# Shaping a minibinder for an ArsR/SmtB metalloregulator

The target is an ArsR/SmtB family metalloregulator, a transcription factor from Anaerobiospirillum. The binding site spans helices and neighbouring strands and loops, mixing hydrophobic patches with positively charged arginines and lysines. The binder is a helical protein of 80 residues.

Target sequence: MPAKASDPDKTKAKTTTKARKTAKAKAPVELTTTEQEPKTALDLTPQDSELSGELMSSDDTEILSAFFKALADPSRLNIVFVLLKYKQLSVGDIAEKTKMSISAVSHQLAILRMRKLVTVKRDGVKNFYGLCDDHVSKVIEMAIEHIHED

Starting binder sequence: SDEEVERAYNRWIDAFDDFMEAVKNKFGKAAKDKLVDKLEEGGPEALLPEVVELGKIDPEIYDLFEEAYEAYQRFLRAAQ

Predicted starting complex, target first:
Amino acid sequence: MPAKASDPDKTKAKTTTKARKTAKAKAPVELTTTEQEPKTALDLTPQDSELSGELMSSDDTEILSAFFKALADPSRLNIVFVLLKYKQLSVGDIAEKTKMSISAVSHQLAILRMRKLVTVKRDGVKNFYGLCDDHVSKVIEMAIEHIHED
Amino acid sequence: SDEEVERAYNRWIDAFDDFMEAVKNKFGKAAKDKLVDKLEEGGPEALLPEVVELGKIDPEIYDLFEEAYEAYQRFLRAAQ
């Protein structure tokens, strides 16, 4: 990764939302090296993962569940696929590529947006939808890769 | 005409966002999430029973939903 990224994220997101993922993620969470695994399996637990304690919370479980629930619909999955491929599309372009009506696409996009899977960028009077970040894209790509493995 | 469709879409999105944000601010994230579940199951009409219950507590919720729903219907007519 080139160093010119300059890490702008954490600095400007002063009042945002949790863009900086509550420090809790890095604050020492009660992790648990409990699993008794022998060293031969290379116990890579807590020190390599800062999310394990956070994934035990009921809030995270509900958020993650809602994320996958939003993806568990063929119409929404088709929309996500065309956004993965073309990056940014208008509602009309999505409708054309998925062979859905504009009203059906608009309904599904409202759900996807409320579930934080897509974002909208308004340019003049037009709206362009895309996947909300690289993490969503990577989850979908990995799932596709998995289903095509033997 | 295309510009009219896009303006109607924008009005719907803005009104719907105002409605959902008001639900979250007045009744919490769980109440908003319940409405998103209902929207997923049956579209905007499926929200009405819950909106009626919330509107008994705060009538502004009903007014905001009515504005959002009217904007949605205008968008559907413009988009055909």
């Amino acid at each position: 990764m080139p160093a010119k990224a300059s890490d702008p994220d954490k600095t400007k997101a002063k009042t945002t939302t949790k863009a900086r993922k509550t420090a809790k993620a890095k604050a020492p969470v009660e992790l648990t090296t409990t699993e008794q695994e022998p060293k031969t399996a290379l116990d890579l637990t807590p020190q390599d993962s800062e999310l394990s304690g956070e994934l035990m919370s009921s809030d995270d479980t509900e958020i993650l569940s809602a994320f996958f629930k939003a993806l568990a619909d063929p119409s929404r999955l088709n929309i996500v696929f065309v956004l993965l491929k073309y990056k940014q599309l208008s509602v009309g372009d999505i409708a054309e590529k998925t062979k859905m009506s504009i009203s059906a696409v608009s309904h599904q996009l409202a759900i996807l947006r409320m579930r934080k899977l897509v974002t909208v960028k308004r340019d003049g009077v037009k709206n362009f939808y895309g996947l909300c970040d690289d993490h969503v894209s990577k989850v979908i790509e990995m799932a596709i890769e998995h289903i095509h493995e033997d | 005409s295309d510009e009219e469709v896009e303006r109607a879409y924008n009005r719907w999105i803005d009104a719907f966002d105002d409605f959902m944000e008001a639900v979250k601010n007045k009744f919490g994230k769980a109440a908003k999430d319940k409405l998103v579940d209902k929207l997923e199951e049956g579209g905007p009409e499926a929200l009405l029973p819950e909106v009626v219950e919330l509107g008994k507590i705060d009538p502004e919720i009903y007014d905001l939903f009515e504005e959002a729903y009217e904007a949605y219907q205008r968008f559907l007519r413009a988009a055909q």

All structures and binding outcomes here are computed predictions, not measurements. Each candidate carries mutations in the binder and is compared with the reference, the best design up to that point.

## 1. Position 40

Mutating glutamate 40 to glutamine puts the candidate ahead of the starting design in the prediction. On binder helix 2, the glutamate packs against target Arg76 and Ile111 and forms salt bridges with Arg76 and Arg115. Glutamine keeps the packing and trades the bridges for a hydrogen bond to the backbone of target Lys69. Binder Phe75 also gains contact with target Ser103.

A neutral amide may be cheaper to shield from water than a charge, even beside arginines. This candidate becomes the reference.

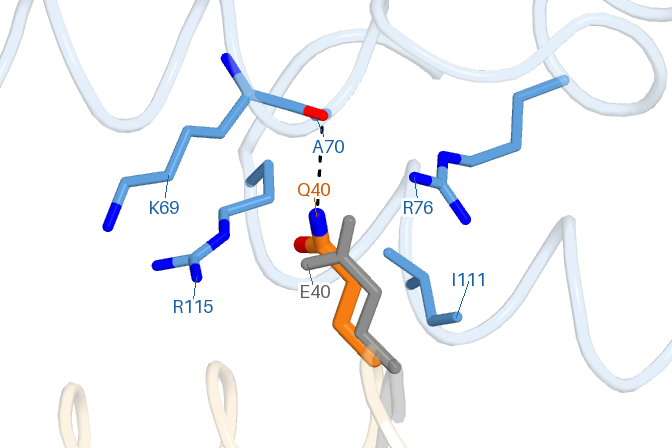
Glutamate 40 (gray) to glutamine (orange), with target Lys69, Arg76, Ile111 and Arg115 in blue. Dashes in these pictures mark polar contacts in a single prediction; a bond that most other predictions lack is treated as absent in the text.

## 2. Position 37

Aspartate 37 to alanine comes out behind in the prediction. This helix 2 aspartate forms a salt bridge with target Arg115, which alanine hardly reaches. Losing the charge pair is the likely cost, and Asp37 stays.

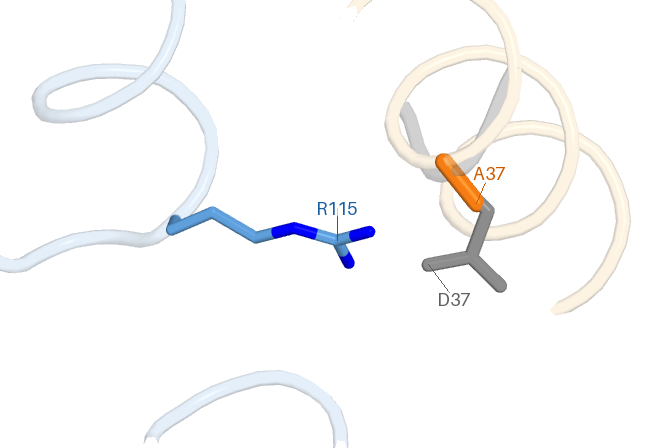
Aspartate 37 to alanine beside target Arg115, with the old binder overlaid on the new pose.

## 3. Positions 10, 37 and 40

This candidate combines asparagine 10 to aspartate, aspartate 37 to alanine and glutamine 40 to aspartate, and falls far behind in the prediction. No reliable binding arrangement emerges, so only the old contacts can guide us.

Binder Asn10, on helix 1, rests against target Arg122 and hydrogen bonds to Asn127 and the Val125 backbone. The mutations put these contacts at risk along with those of binder Asp37 and Gln40, so the blame cannot be divided here. None is kept.

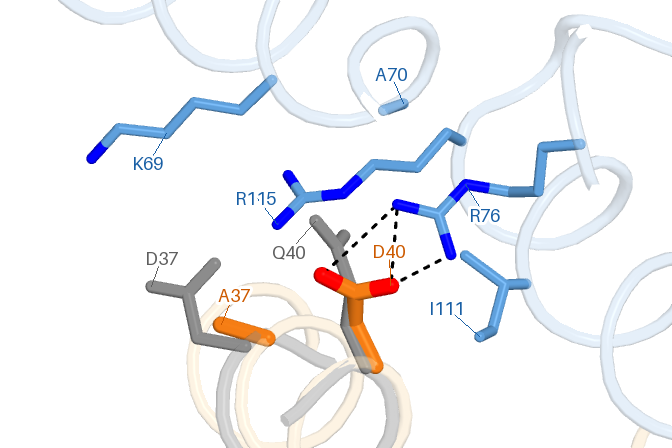
Glutamine 40 to aspartate and aspartate 37 to alanine, with target Lys69, Arg76, Ile111 and Arg115.

## 4. Positions 10 and 37

With asparagine 10 to tyrosine and aspartate 37 to tyrosine, the prediction places the design far behind. Its position on the target is uncertain. Bulky rings probably cannot reproduce the compact hydrogen bonding at target Val125 and Asn127, and tyrosine offers no charge to target Arg115. The reference stands.

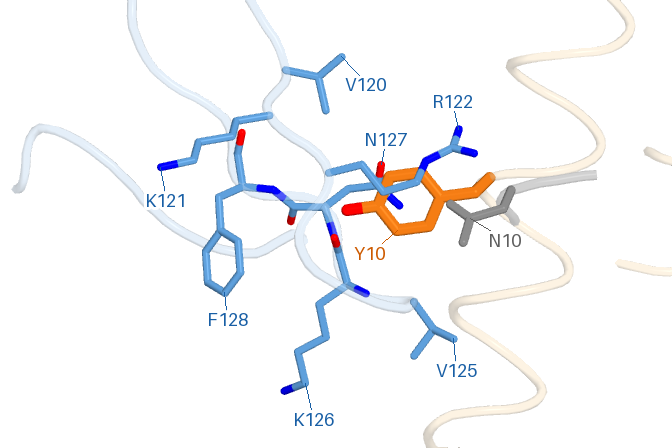
Asparagine 10 to tyrosine, overlaid on the earlier pose near target Arg122, Val125 and Asn127.

## 5. Positions 6, 7 and 36

Glutamate 6 to valine, arginine 7 to isoleucine and valine 36 to tyrosine together come out far behind, with no dependable predicted complex. In the reference, Glu6 on binder helix 1 lies against target Val125 and Lys126, while binder Arg7 only grazes Val125. Val36 on binder helix 2 fits against target Met114 and Arg115. Tyrosine might crowd that spot, but its effect is not isolated. All three are discarded.

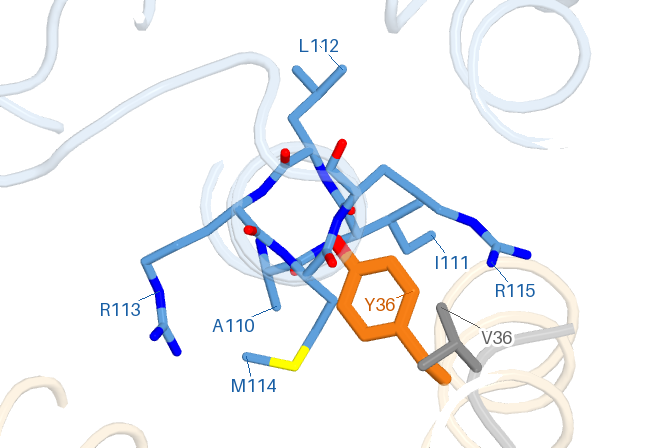
Valine 36 to tyrosine, overlaid on the earlier pose near target Ile111, Met114 and Arg115.

## 6. Positions 14 and 36

The prediction puts aspartate 14 to tryptophan, paired with valine 36 to leucine, far behind. The binder cannot be placed with confidence. Tryptophan cannot replace the salt bridge from Asp14, on binder helix 1, to target Arg122. Leucine remains hydrophobic, but may be too long for the space by target Met114 and Arg115. Either could be responsible, and neither is retained.

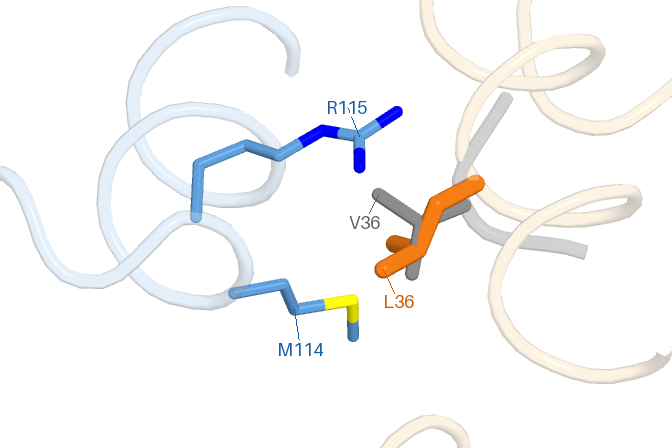
Valine 36 to leucine, with target Met114 and Arg115.

## 7. Positions 37, 39 and 76

Changing aspartate 37 to asparagine, leucine 39 to glycine and leucine 76 to phenylalanine leaves the candidate far behind, without a trustworthy predicted pose. Asparagine removes the charge facing target Arg115. Glycine removes the side chain that covers target His107 and Ile111, and may also loosen binder helix 2. Binder Leu76, on helix 4, only skims target Ser103, so it has less contact to lose. The reference is unchanged.

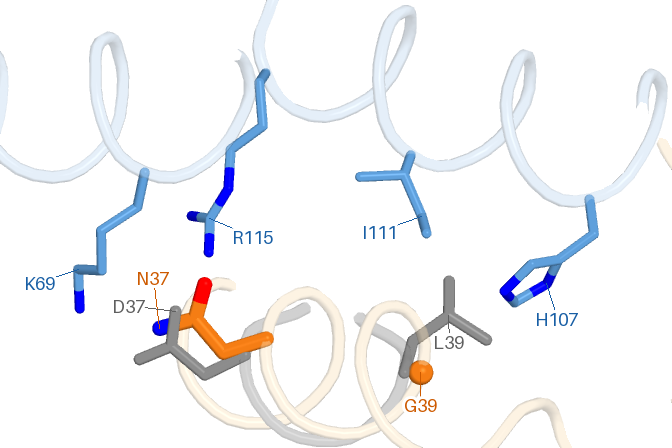
Aspartate 37 to asparagine and leucine 39 to glycine, overlaid on the earlier pose with target Lys69, His107, Ile111 and Arg115.

## 8. Position 40

Glutamine 40 to methionine lands behind in the prediction. Methionine packs against target Lys69, Arg76 and Ile111, but loses the hydrogen bond to the Lys69 backbone. Binder Asp33 gains a salt bridge and a backbone hydrogen bond with target Arg115, apparently without making up the difference. The position seems to prefer a polar amide to packing alone, and Gln40 remains.

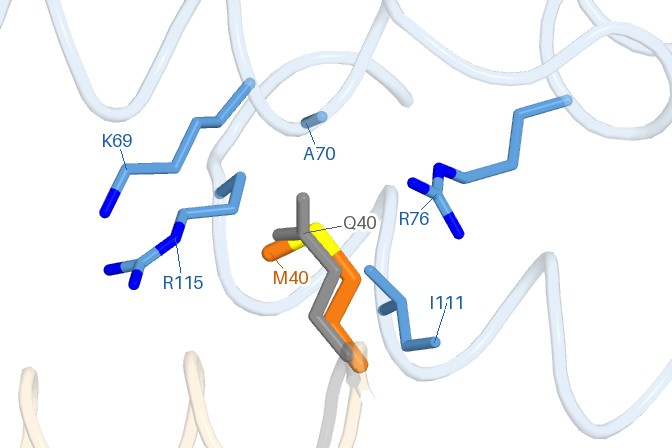
Glutamine 40 to methionine among target Lys69, Arg76, Ile111 and Arg115, with the old binder overlaid on the new pose.

## 9. Position 14

Aspartate 14 to glutamate comes out far behind in the prediction. Both side chains form a salt bridge with target Arg122, so the contacts do not explain the drop. The extra methylene may strain the geometry or add flexibility. Preserving a charge does not guarantee a harmless mutation, and Asp14 is kept.

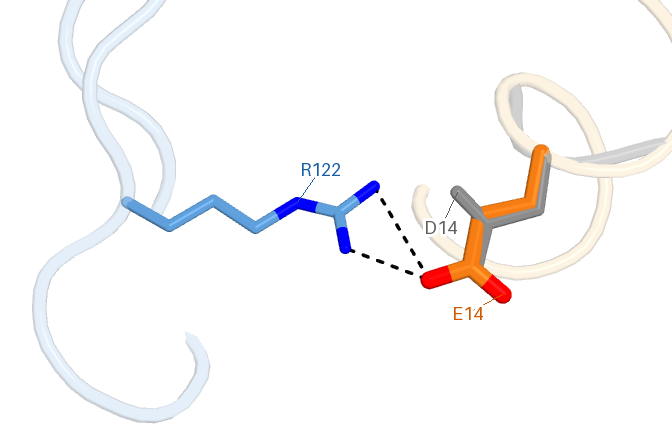
Aspartate 14 to glutamate beside target Arg122, with the old binder overlaid on the new pose.

## 10. Positions 12 and 37

A candidate carrying tryptophan 12 to serine and aspartate 37 to tyrosine finishes far behind, and the prediction yields no convincing complex. Trp12, on binder helix 1, lies against target Ser106 and Ala110, a surface that serine is probably too small to cover. Tyrosine also gives up the charge pairing with target Arg115. The two effects cannot be separated, and both mutations are dropped.

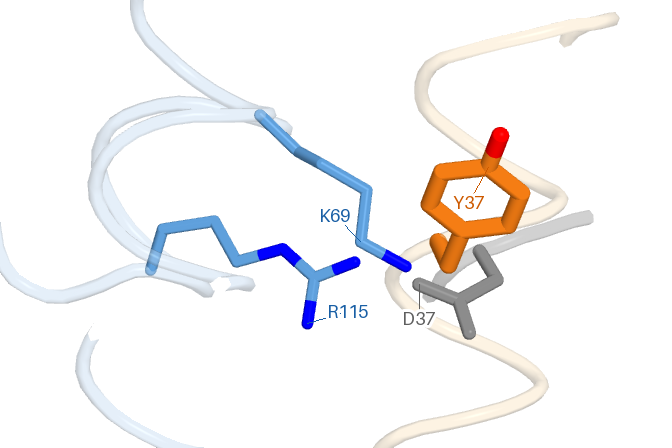
Aspartate 37 to tyrosine, overlaid on the earlier pose near target Lys69 and Arg115.

## 11. Position 39

Mutating leucine 39 to threonine sends the design far behind in the prediction. Leucine packs against target His107 and Ile111, whereas the shorter, more polar threonine only brushes Ile111. The binder shifts: its Tyr9 loses packing with target Asn127, and its Glu3 meets target Val125. This suggests that Leu39, which stays, helps seat the whole binder.

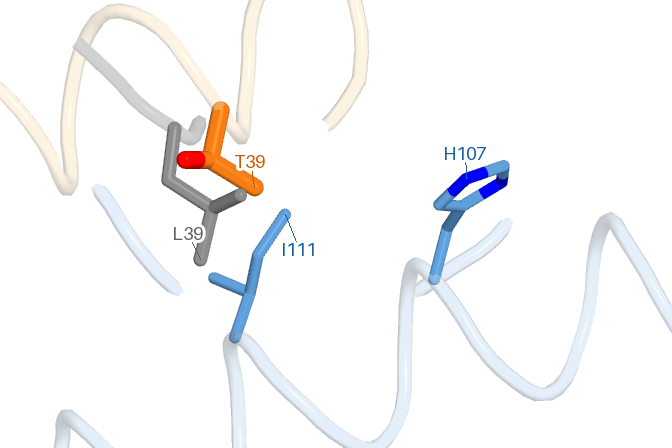
Leucine 39 to threonine, with target His107 and Ile111.

## 12. Position 10

On its own, asparagine 10 to aspartate comes out far behind, with no reliable placement in the prediction. The two residues have similar shapes, but the asparagine side chain can donate hydrogen bonds while charged aspartate only accepts them. The links to target Asn127 and the Val125 backbone probably need that donor, despite the positive Arg122 nearby. This mutation alone could account for the result of candidate 3. Binder Asn10 is retained.

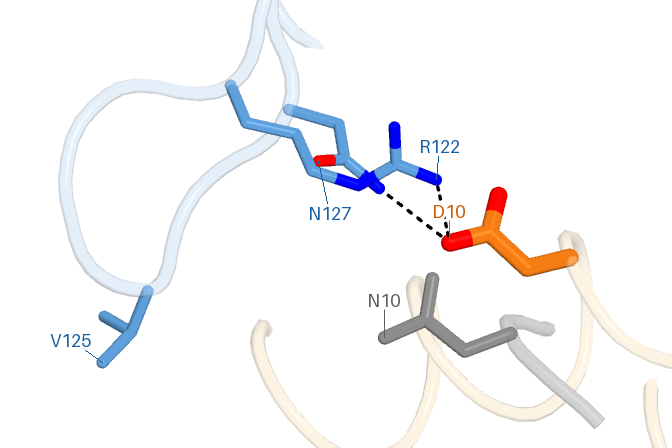
Asparagine 10 to aspartate, with target Arg122, Val125 and Asn127.

## 13. Positions 13 and 25

Isoleucine 13 to threonine and asparagine 25 to glutamate together move ahead in the prediction. Both sit on binder helix 1. Residue 13 has only marginal contact with target Arg113 and Arg122 before and after, and residue 25 makes no lasting contact in either form. Farther away, binder Ala79 gains packing with target Ile102.

The local contacts do not explain the gain, though a more polar, more negative helix may suit this basic surface. Both mutations enter the reference.

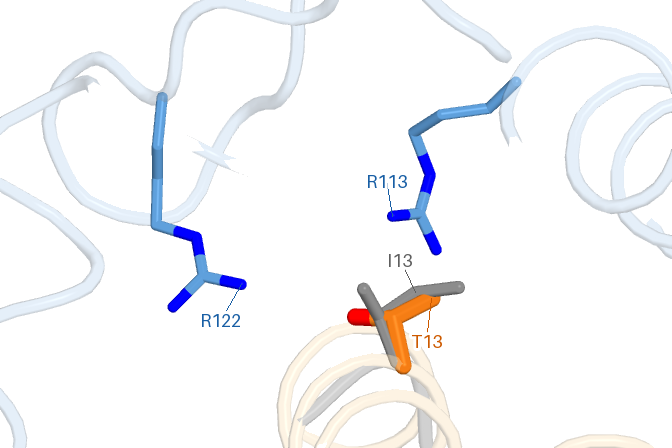
Isoleucine 13 to threonine near target Arg113 and Arg122, with the old binder overlaid on the new pose.

## 14. Positions 12, 13 and 63

Combining tryptophan 12 to lysine, threonine 13 to histidine and aspartate 63 to glutamate puts the candidate far behind in the prediction. Its binding mode is unresolved. Lysine replaces the ring facing target Ser106 and Ala110 with a positive charge, which this site may repel. Histidine adds bulk near target Arg113 and Arg122, while Asp63 on binder helix 4 has no stable target contact to lose. No single cause is isolated, and the reference holds.

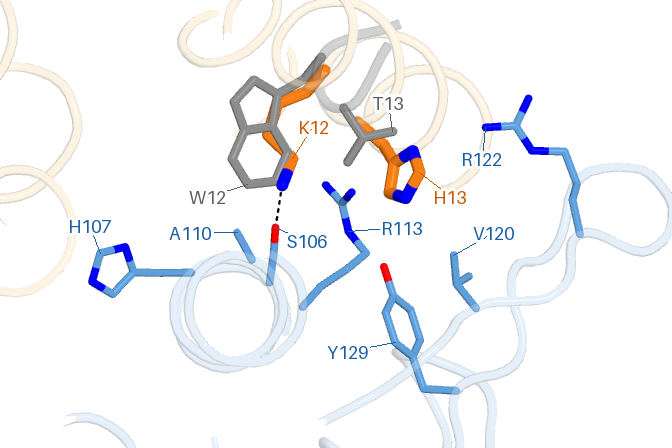
Threonine 13 to histidine and tryptophan 12 to lysine, with target Ser106, Ala110, Arg113 and Arg122.

## 15. Position 32

Lysine 32 to phenylalanine comes out ahead in the prediction. From binder helix 2, lysine scarcely reaches target Met114, whereas phenylalanine packs against it. The mutation probably helps by covering a hydrophobic side chain while removing a positive charge near a basic surface.

Elsewhere, binder Asp33 gains a salt bridge with target Arg115, and binder Trp12 exchanges its packing on target Ser106 and Ala110 for a hydrogen bond to Ser106. Binder Lys24 approaches target Lys116, a possible repulsion. Phe32 is carried forward.

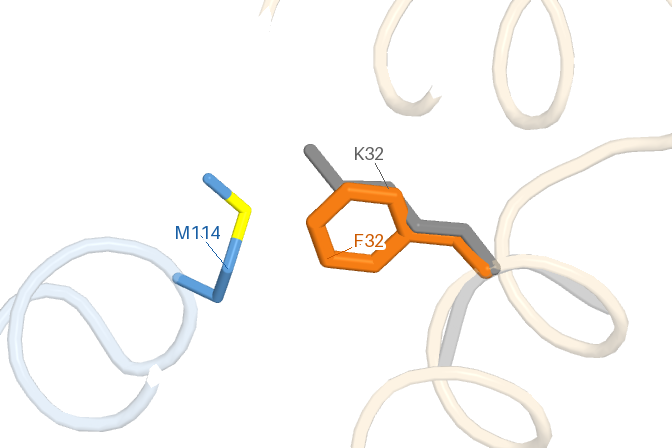
Lysine 32 to phenylalanine, with target Met114.

## 16. Positions 34, 43 and 79

With lysine 34 to alanine, glycine 43 to proline and alanine 79 to leucine, the candidate pulls ahead in the prediction. On binder helix 4, alanine meets target Ile102, while leucine reaches both Ile102 and Ser103. Binder Phe75 loses its own contact with Ser103.

Binder residue 34, on helix 2, has no persistent target contact either way. Loop residue 43 still only grazes target His107, but binder Leu39 and Gly42 gain backbone hydrogen bonds with that histidine, perhaps because proline stiffens the loop. Added packing, loop rigidity and reduced positive charge could each contribute, and all three mutations are kept.

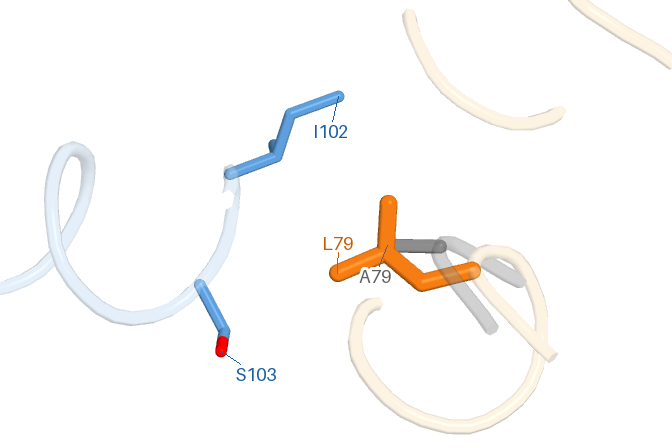
Alanine 79 to leucine near target Ile102 and Ser103, with the old binder overlaid on the new pose.

## What the target asks of a binder

Candidate 16 is the best overall, far ahead of the starting design in the prediction and with a confidently modelled interface. It carries the new residues Thr13, Glu25, Phe32, Ala34, Gln40, Pro43 and Leu79.

Final binder sequence: SDEEVERAYNRWTDAFDDFMEAVKEKFGKAAFDALVDKLQEGPPEALLPEVVELGKIDPEIYDLFEEAYEAYQRFLRALQ

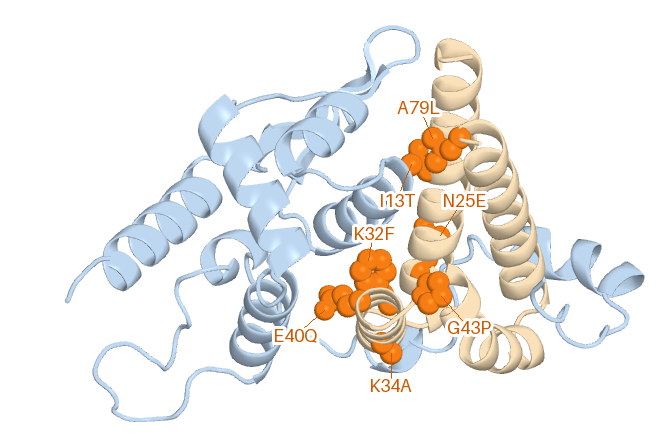
The final complex, with the target pale blue, the binder pale orange and side chains that differ from the start as orange spheres.

At the target's strands and adjoining loop, the predictions favor short, precisely placed polar groups. Binder Asn10 supplies an amide to target Arg122, Val125 and Asn127, and binder Asp14 pairs with Arg122. Binder Tyr9, hydrogen bonded to target Tyr129, and binder Asp17, paired with target Arg113, add contacts whose importance is untested.

On the target's helices, the predictions favor hydrophobic coverage. Binder Leu39 covers target His107 and Ile111, and binder Phe16, Met20, Phe32 and Val36 surround target Met114. Binder Phe75 and Leu79 meet target Ile102. Beside these patches, the preferred binder has an acid at position 37 facing target Lys69 and Arg115, and a neutral amide at 40, which in the final model hydrogen bonds to Arg115.

Single mutations argue against an acid at binder position 10, a longer acid at 14, alanine at 37, a small polar residue at 39 and methionine at 40. Replacing binder Trp12 or enlarging Val36 is disfavored only in combinations, so those warnings are less certain. Although the site is positively charged, the predictions favor negative charge at the interface only where side-chain length and hydrogen bonding also fit.